# Antibody Fv mutants against ribosomal protein bS18

A helical phenylalanine, the first of a pair flanked by cysteines, marks this site on the bacterial small ribosomal subunit protein bS18. Glutamates and lysines lie nearby.

Target sequence: MLKKREKIKTPEKCFFCEEAKTPDYKDYKTLKKCLSDRAKILSAARTGVCSKHQRGLSKEIKRARNLGLLPFTQSI

Starting Fv: VH: QVQLVQSGAEVKKPGSSVKVSCKASGGTFSRPGINWVRQAPGQGLEWIGRIYAYFESISYNQKFKGRATITADKSTSTAYMELSSLRSEDTAVYYCARLGSSGSGIFDYWGQGTLVTVSS VL: QIQLTQSPSSLSASVGDRVTITCSASSSVSNIYWYQQKPGKAPKAWIYYTSNLESGVPSRFSGSGSGTDYTLTISSLQPEDFATYYCQQNGENSYTFGGGTKVEIK

All structures and outcomes here are computed predictions, not measurements. Numbering is sequential along each chain, not by an antibody scheme. Each mutant is made from, and compared with, the best design so far, called the incumbent.

Mutant 1. Heavy-chain Y54L/I58T alters CDR-H2, where Tyr54 lies against target Lys33 and hydrogen-bonds to its backbone, while Ile58 has no lasting contact. The verdict is improved predicted binding, making this the incumbent. Leu54 rests on target Thr47, and the pose shifts: heavy-chain Phe55 gains target Phe16 and Val49, while heavy-chain Arg31 and Arg50 give up polar contacts. Better nonpolar burial probably outweighs those losses.

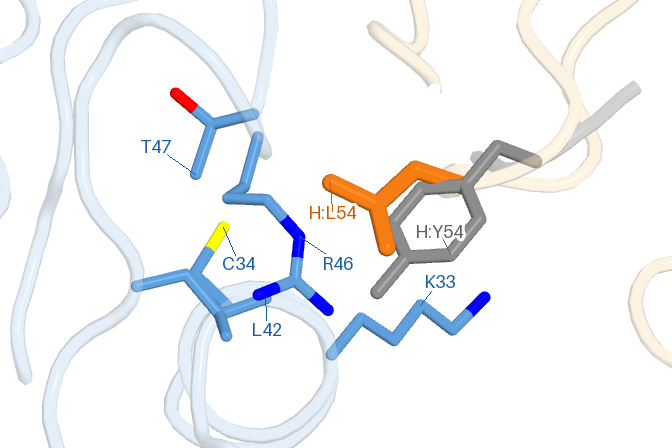
Heavy-chain Y54L, with the old side chain gray, the new one orange, and target residues including Lys33 and Thr47 blue. Dashes in these pictures mark polar contacts in a single prediction; only those that persist from model to model count as bonds in the text.

Mutant 2. Heavy-chain S30D/G103P replaces a noncontacting serine and a CDR-H3 glycine that skims target Lys9 through Glu12. The mutant's predicted affinity is maintained, and the incumbent stays. Asp30 finds no partner and Pro103 only brushes the same stretch, which may explain the tie.

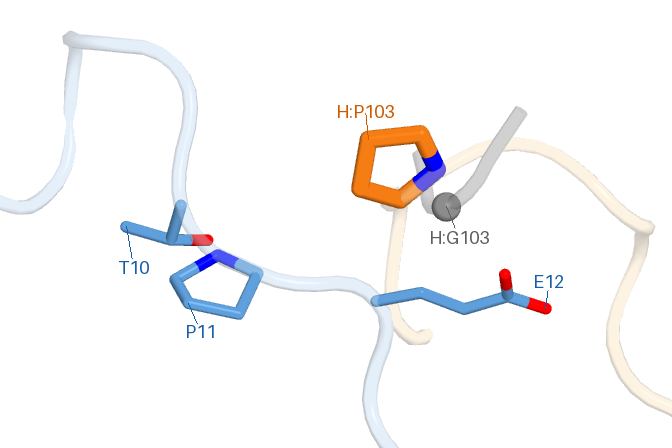
Heavy-chain G103P beside target Thr10, Pro11 and Glu12.

Mutant 3. Heavy-chain Y52T/G105M replaces a tyrosine that covers target Cys14 and Phe15 and hydrogen-bonds to Glu18, and a glycine grazing target Glu12. Predicted affinity stands far below the incumbent's. No reliable pose emerges. Threonine probably cannot match the ring's reach, though methionine's bulk may also interfere.

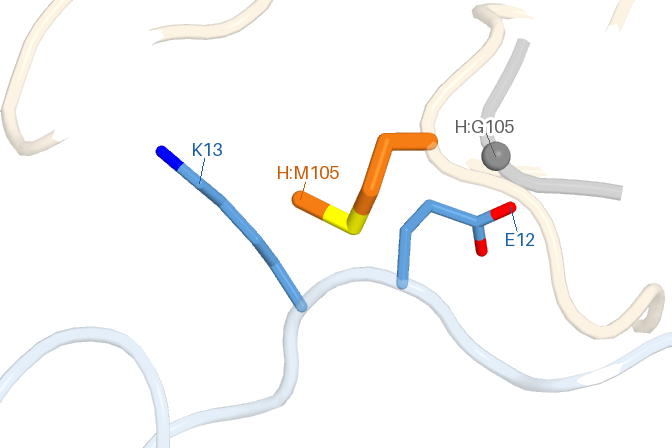
Heavy-chain G105M, laid onto the earlier design's pose, near target Glu12 and Lys13.

Mutant 4. Heavy-chain S59R accompanies light-chain N90D. The serine only brushes target Glu19, and the asparagine target Glu12 and Lys13. The computed verdict is improved binding, and both mutations carry forward. Arg59 forms a salt bridge with target Glu19, as does heavy-chain Arg50 again. Asp90 holds target Lys13 through a salt bridge and a backbone hydrogen bond. Charge pairing likely helps, though neither mutation is tested alone.

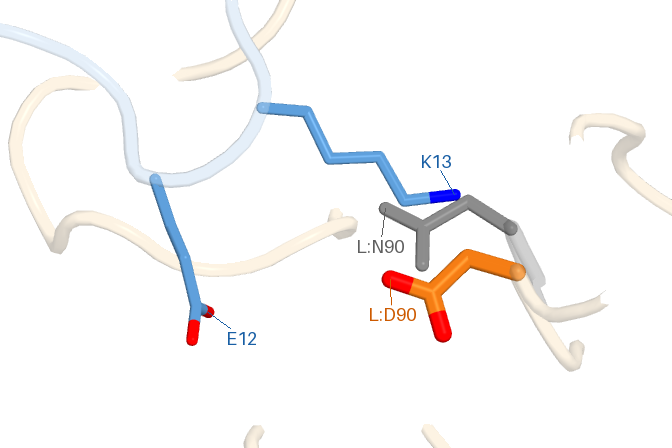
Light-chain N90D beside target Glu12 and Lys13.

Mutant 5. Heavy-chain L54Y/F55Y changes the leucine on target Thr47 and the phenylalanine nestled among target Phe15, Phe16, Thr30, Cys34 and Val49. The mutant's modelled affinity decreases. In a shifted pose, Tyr54 returns to target Lys33, while Tyr55 hydrogen-bonds to the target's Thr47 backbone and leaves Phe16, Thr30 and Val49. Satisfying the added hydroxyl may cost the ring its nonpolar seat, though Tyr54 could also drive the shift.

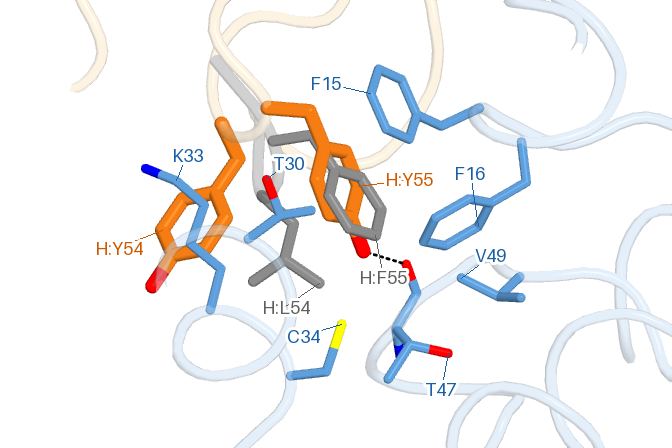
Heavy-chain L54Y/F55Y with target Phe15, Phe16, Lys33 and Thr47.

Mutant 6. Heavy-chain F55Q/E56Q replaces that same phenylalanine and a glutamate salt-bridged to target Lys33. Expected affinity stands far below the incumbent's. The complex cannot be modelled with confidence, but losing aromatic burial and a charge pair together is a plausible cause.

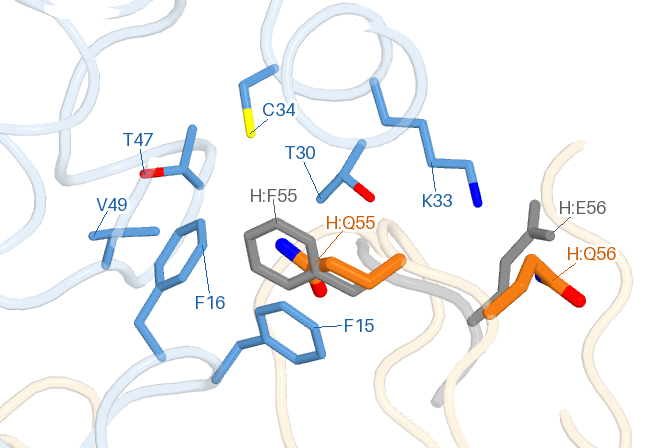
Heavy-chain F55Q/E56Q with target Phe15, Phe16, Lys33 and Cys34.

Mutant 7. Heavy-chain L99I alters a CDR-H3 leucine in glancing contact with target Lys13. The verdict is unchanged predicted binding, so the leucine stays. Ile99 sits more closely against that lysine, apparently adding too little to matter.

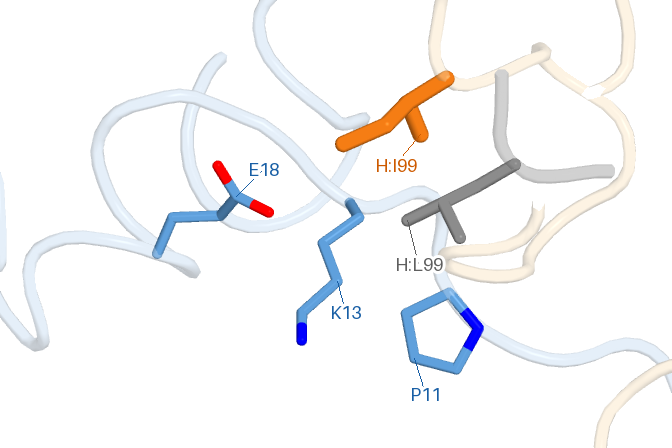
Heavy-chain L99I near target Pro11, Lys13 and Glu18.

Mutant 8. Heavy-chain R31T/R59S replaces Arg31, which skirts target Lys9, Ala45, Arg46 and Gly48, and Arg59, which pairs with target Glu19. The mutant's predicted affinity increases, and it becomes the incumbent. The pose shifts, Thr31 settles against target Thr47 and Gly48, and Ser59 hydrogen-bonds to target Glu19. Heavy-chain Arg50 regains its bond to the target's Glu18 backbone. Removing a positive charge near target Lys9 and Arg46 may help, but the mutations' effects cannot be separated.

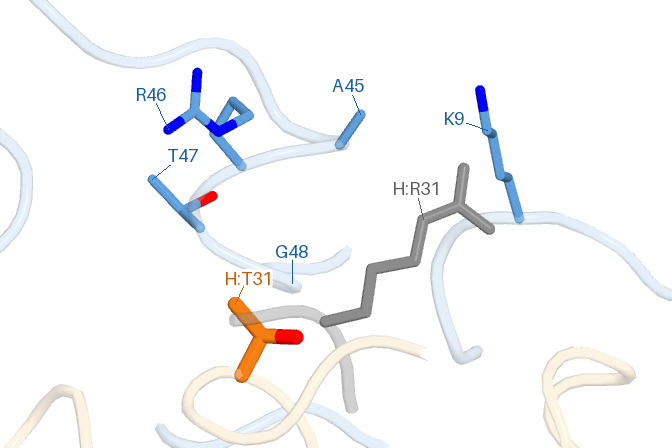
Heavy-chain R31T with target Lys9 and Ala45 through Gly48.

Mutant 9. Heavy-chain L54Q/Y109Q changes the leucine on target Thr47 and a tyrosine with no stable contact. Computed affinity stands far below the incumbent's. Gln54 hydrogen-bonds to the target's Lys33 backbone as the pose moves, and Gln109 stays unengaged. Like tyrosine at position 54, glutamine trades Thr47 for Lys33, which seems a poor exchange.

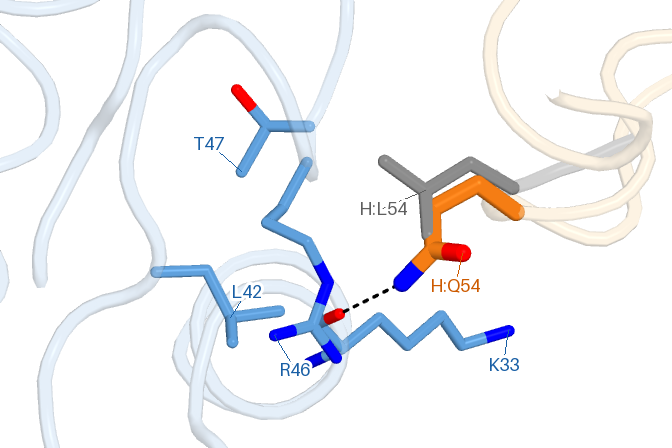
Heavy-chain L54Q with target Lys33, Leu42, Arg46 and Thr47.

Mutant 10. Heavy-chain R50K/S101Y replaces an arginine that salt-bridges target Glu18 and Glu19 and bonds to the Glu18 backbone, plus a serine grazing target Lys9 and Pro11. The predicted verdict is reduced binding. Lys50 keeps only the Glu18 salt bridge, while Tyr101 leans on target Lys9. Lysine's amine probably cannot reproduce the network of arginine's broad guanidinium group, although the tyrosine may contribute to the loss.

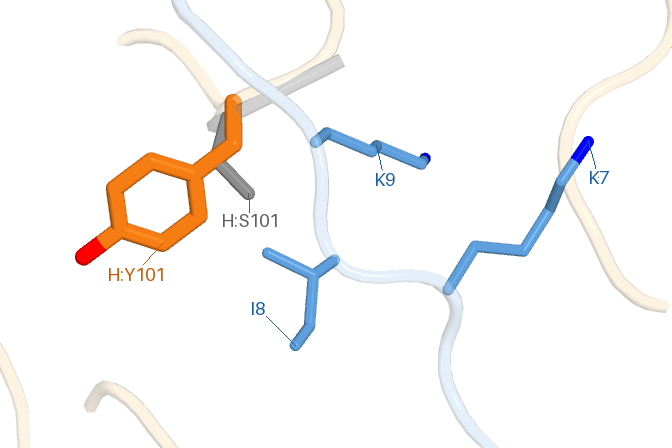
Heavy-chain S101Y beside target Lys7, Ile8 and Lys9.

Mutant 11. Heavy-chain F55W/S101W enlarges both the phenylalanine in the target's nonpolar patch and the serine near target Lys9 and Pro11. The mutant's predicted affinity decreases sharply. Trp55 keeps target Phe15, Phe16, Thr30 and Cys34 but loses Val49, and Trp101 merely skims target Thr10 and Pro11. These modest contact changes do not explain so large a drop; either ring may be too bulky.

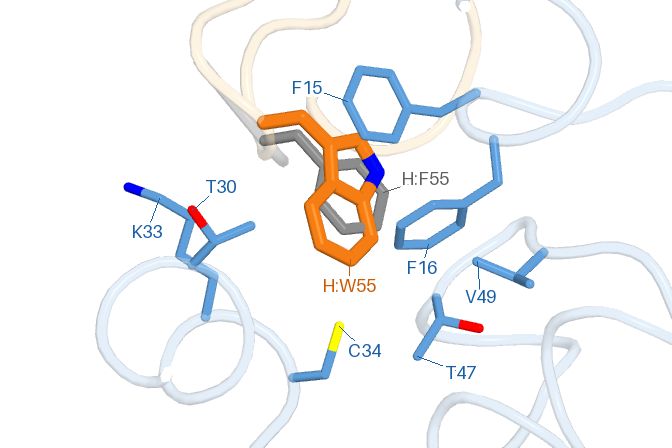
Heavy-chain F55W among target Phe15, Phe16, Thr30, Cys34 and Val49.

Mutant 12. Heavy-chain Y52H/A53L changes the tyrosine on target Cys14, Phe15 and Glu18, and its noncontacting neighbour. Modelled affinity stands below the incumbent's. His52 retains Phe15 and the Glu18 hydrogen bond but loses Cys14, and Leu53 finds no partner. The pose shifts, and light-chain Tyr49 loses a hydrogen bond to target Glu12. The smaller ring may cover the site less well, or leucine may disturb the loop.

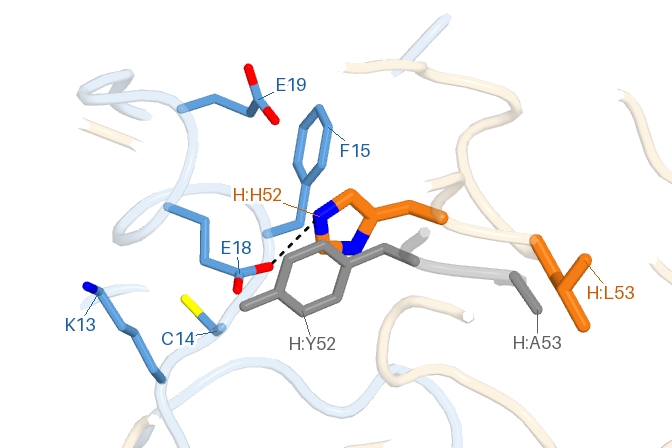
Heavy-chain Y52H/A53L with target Cys14, Phe15 and Glu18.

Mutant 13. Heavy-chain S59N/Y109W replaces the serine hydrogen-bonded to target Glu19 and the unengaged CDR-H3 tyrosine. The computed verdict is unchanged binding, and neither mutation is kept. Asn59 only grazes Glu19, and Trp109 has no steady contact. Hydrogen bonds from heavy-chain Arg50 to the target's Glu18 backbone and from light-chain Tyr49 to target Glu12 also lapse, suggesting they add little.

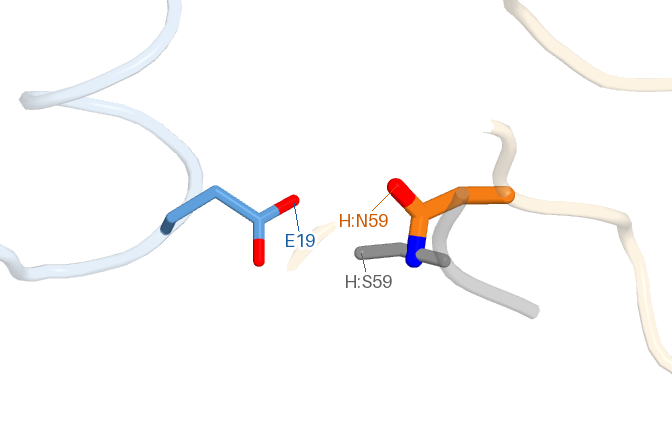
Heavy-chain S59N beside target Glu19.

Mutant 14. Heavy-chain G103P accompanies light-chain D90H. The glycine brushes target Pro11 through Lys13, and the aspartate salt-bridges that lysine. The mutant's expected affinity decreases steeply. His90 still touches Lys13 but without the salt bridge, Pro103 meets target Lys9, and the shifted pose loses heavy-chain hydrogen bonds to target Glu18 and Glu19. Since mutant 2 tolerates G103P, albeit in an earlier background, the lost charge is the likelier cause.

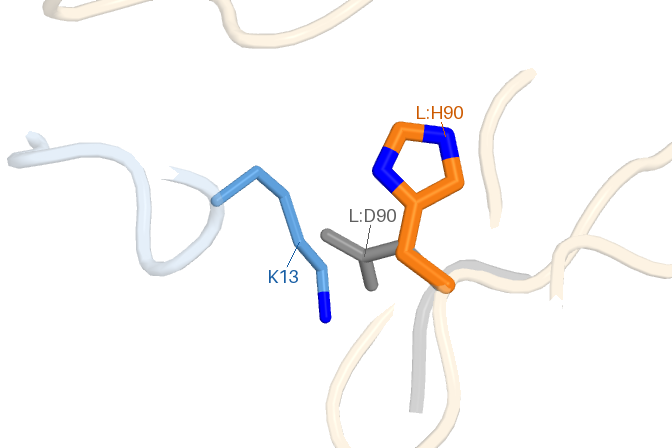
Light-chain D90H beside target Lys13, with the old binder laid onto the new pose.

Mutant 15. Heavy-chain T31E/D108T changes the threonine against target Thr47 and Gly48, and a noncontacting aspartate. Predicted affinity stands level with that of the incumbent, which stays. Glu31 lightly touches target Arg46 and Thr47, and Thr108 is unengaged. In the shifted pose, heavy-chain Phe55 gains a backbone hydrogen bond to target Lys33. Threonine's packing thus appears replaceable.

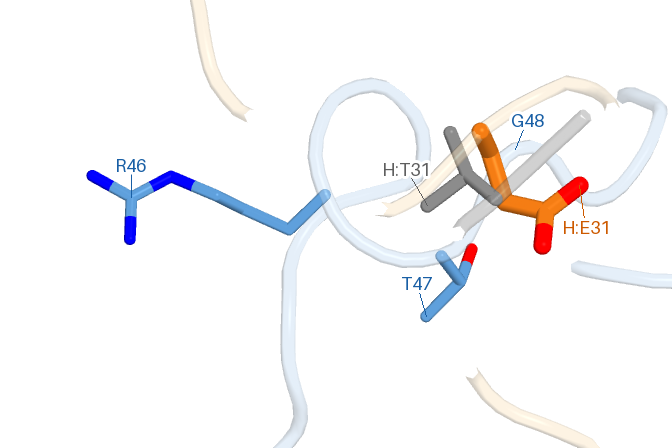
Heavy-chain T31E near target Arg46, Thr47 and Gly48.

Mutant 16. Light-chain N93G removes a CDR-L3 side chain that grazes target Cys17, Glu18 and Ala20. The verdict is improved predicted binding, making this the incumbent. Gly93 only brushes Glu18, so contacts do not explain the gain. Glycine may let the loop adopt a less strained shape.

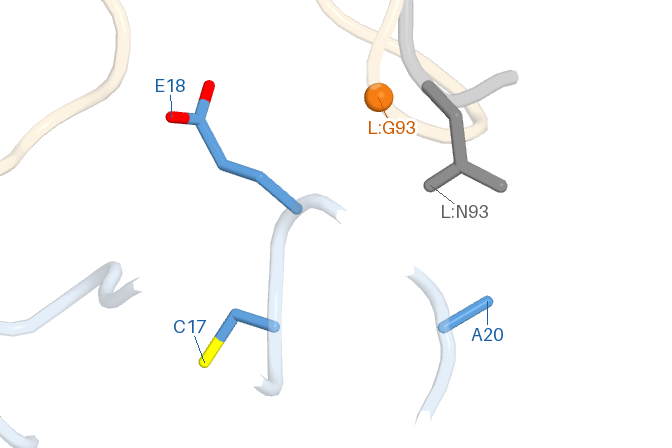
Light-chain N93G near target Cys17, Glu18 and Ala20.

Mutant 17. Light-chain Y49K/Y95L replaces Tyr49, now without a steady contact, and Tyr95, which lies against target Glu18 and hydrogen-bonds to it. The mutant's predicted affinity decreases. Lys49 gains a salt bridge to target Glu12, but Leu95 loses touch with the target. Heavy-chain Tyr52 no longer presses against Glu18, and light-chain Asp90 loses its backbone hydrogen bond to target Lys13. The new charge pair apparently cannot offset this loosening.

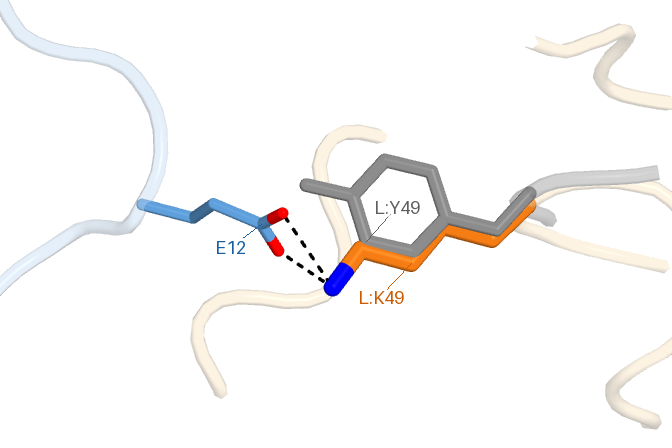
Light-chain Y49K beside target Glu12.

The best design overall is mutant 16, carrying heavy-chain R31T/Y54L/I58T and light-chain N90D/N93G. Its predicted binding is far better than the starting Fv's, and its interface is modelled with confidence.

Final Fv: VH: QVQLVQSGAEVKKPGSSVKVSCKASGGTFSTPGINWVRQAPGQGLEWIGRIYALFESTSYNQKFKGRATITADKSTSTAYMELSSLRSEDTAVYYCARLGSSGSGIFDYWGQGTLVTVSS VL: QIQLTQSPSSLSASVGDRVTITCSASSSVSNIYWYQQKPGKAPKAWIYYTSNLESGVPSRFSGSGSGTDYTLTISSLQPEDFATYYCQQDGEGSYTFGGGTKVEIK

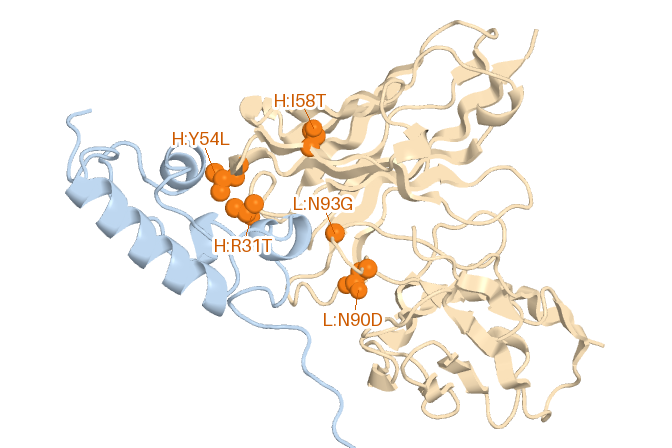
The whole final complex, with the target pale blue, the binder pale orange and side chains that differ from the start as orange spheres.

The predictions favor an interface built around CDR-H2, although most of the evidence comes from paired mutations. Heavy-chain Phe55 suits the patch formed by target Phe15, Phe16, Thr30 and Cys34, with a nonpolar heavy-chain Leu54 on target Thr47. Target Glu18 is best served by heavy-chain Arg50 and Tyr52 and light-chain Tyr95, which combine hydrogen bonding with close packing. Acidic side chains meet the target's lysines: light-chain Asp90 at Lys13 and heavy-chain Glu56 at Lys33. Glycine is preferred to asparagine at light-chain 93, while heavy-chain 31, 59 and 99 allow some variation.

The predictions argue against polar or larger replacements at heavy-chain 54 and 55, smaller side chains around target Glu18, and removing the negative charge at light-chain 90. In these models, a new contact at the edge of the site does not make up for weakening its centre.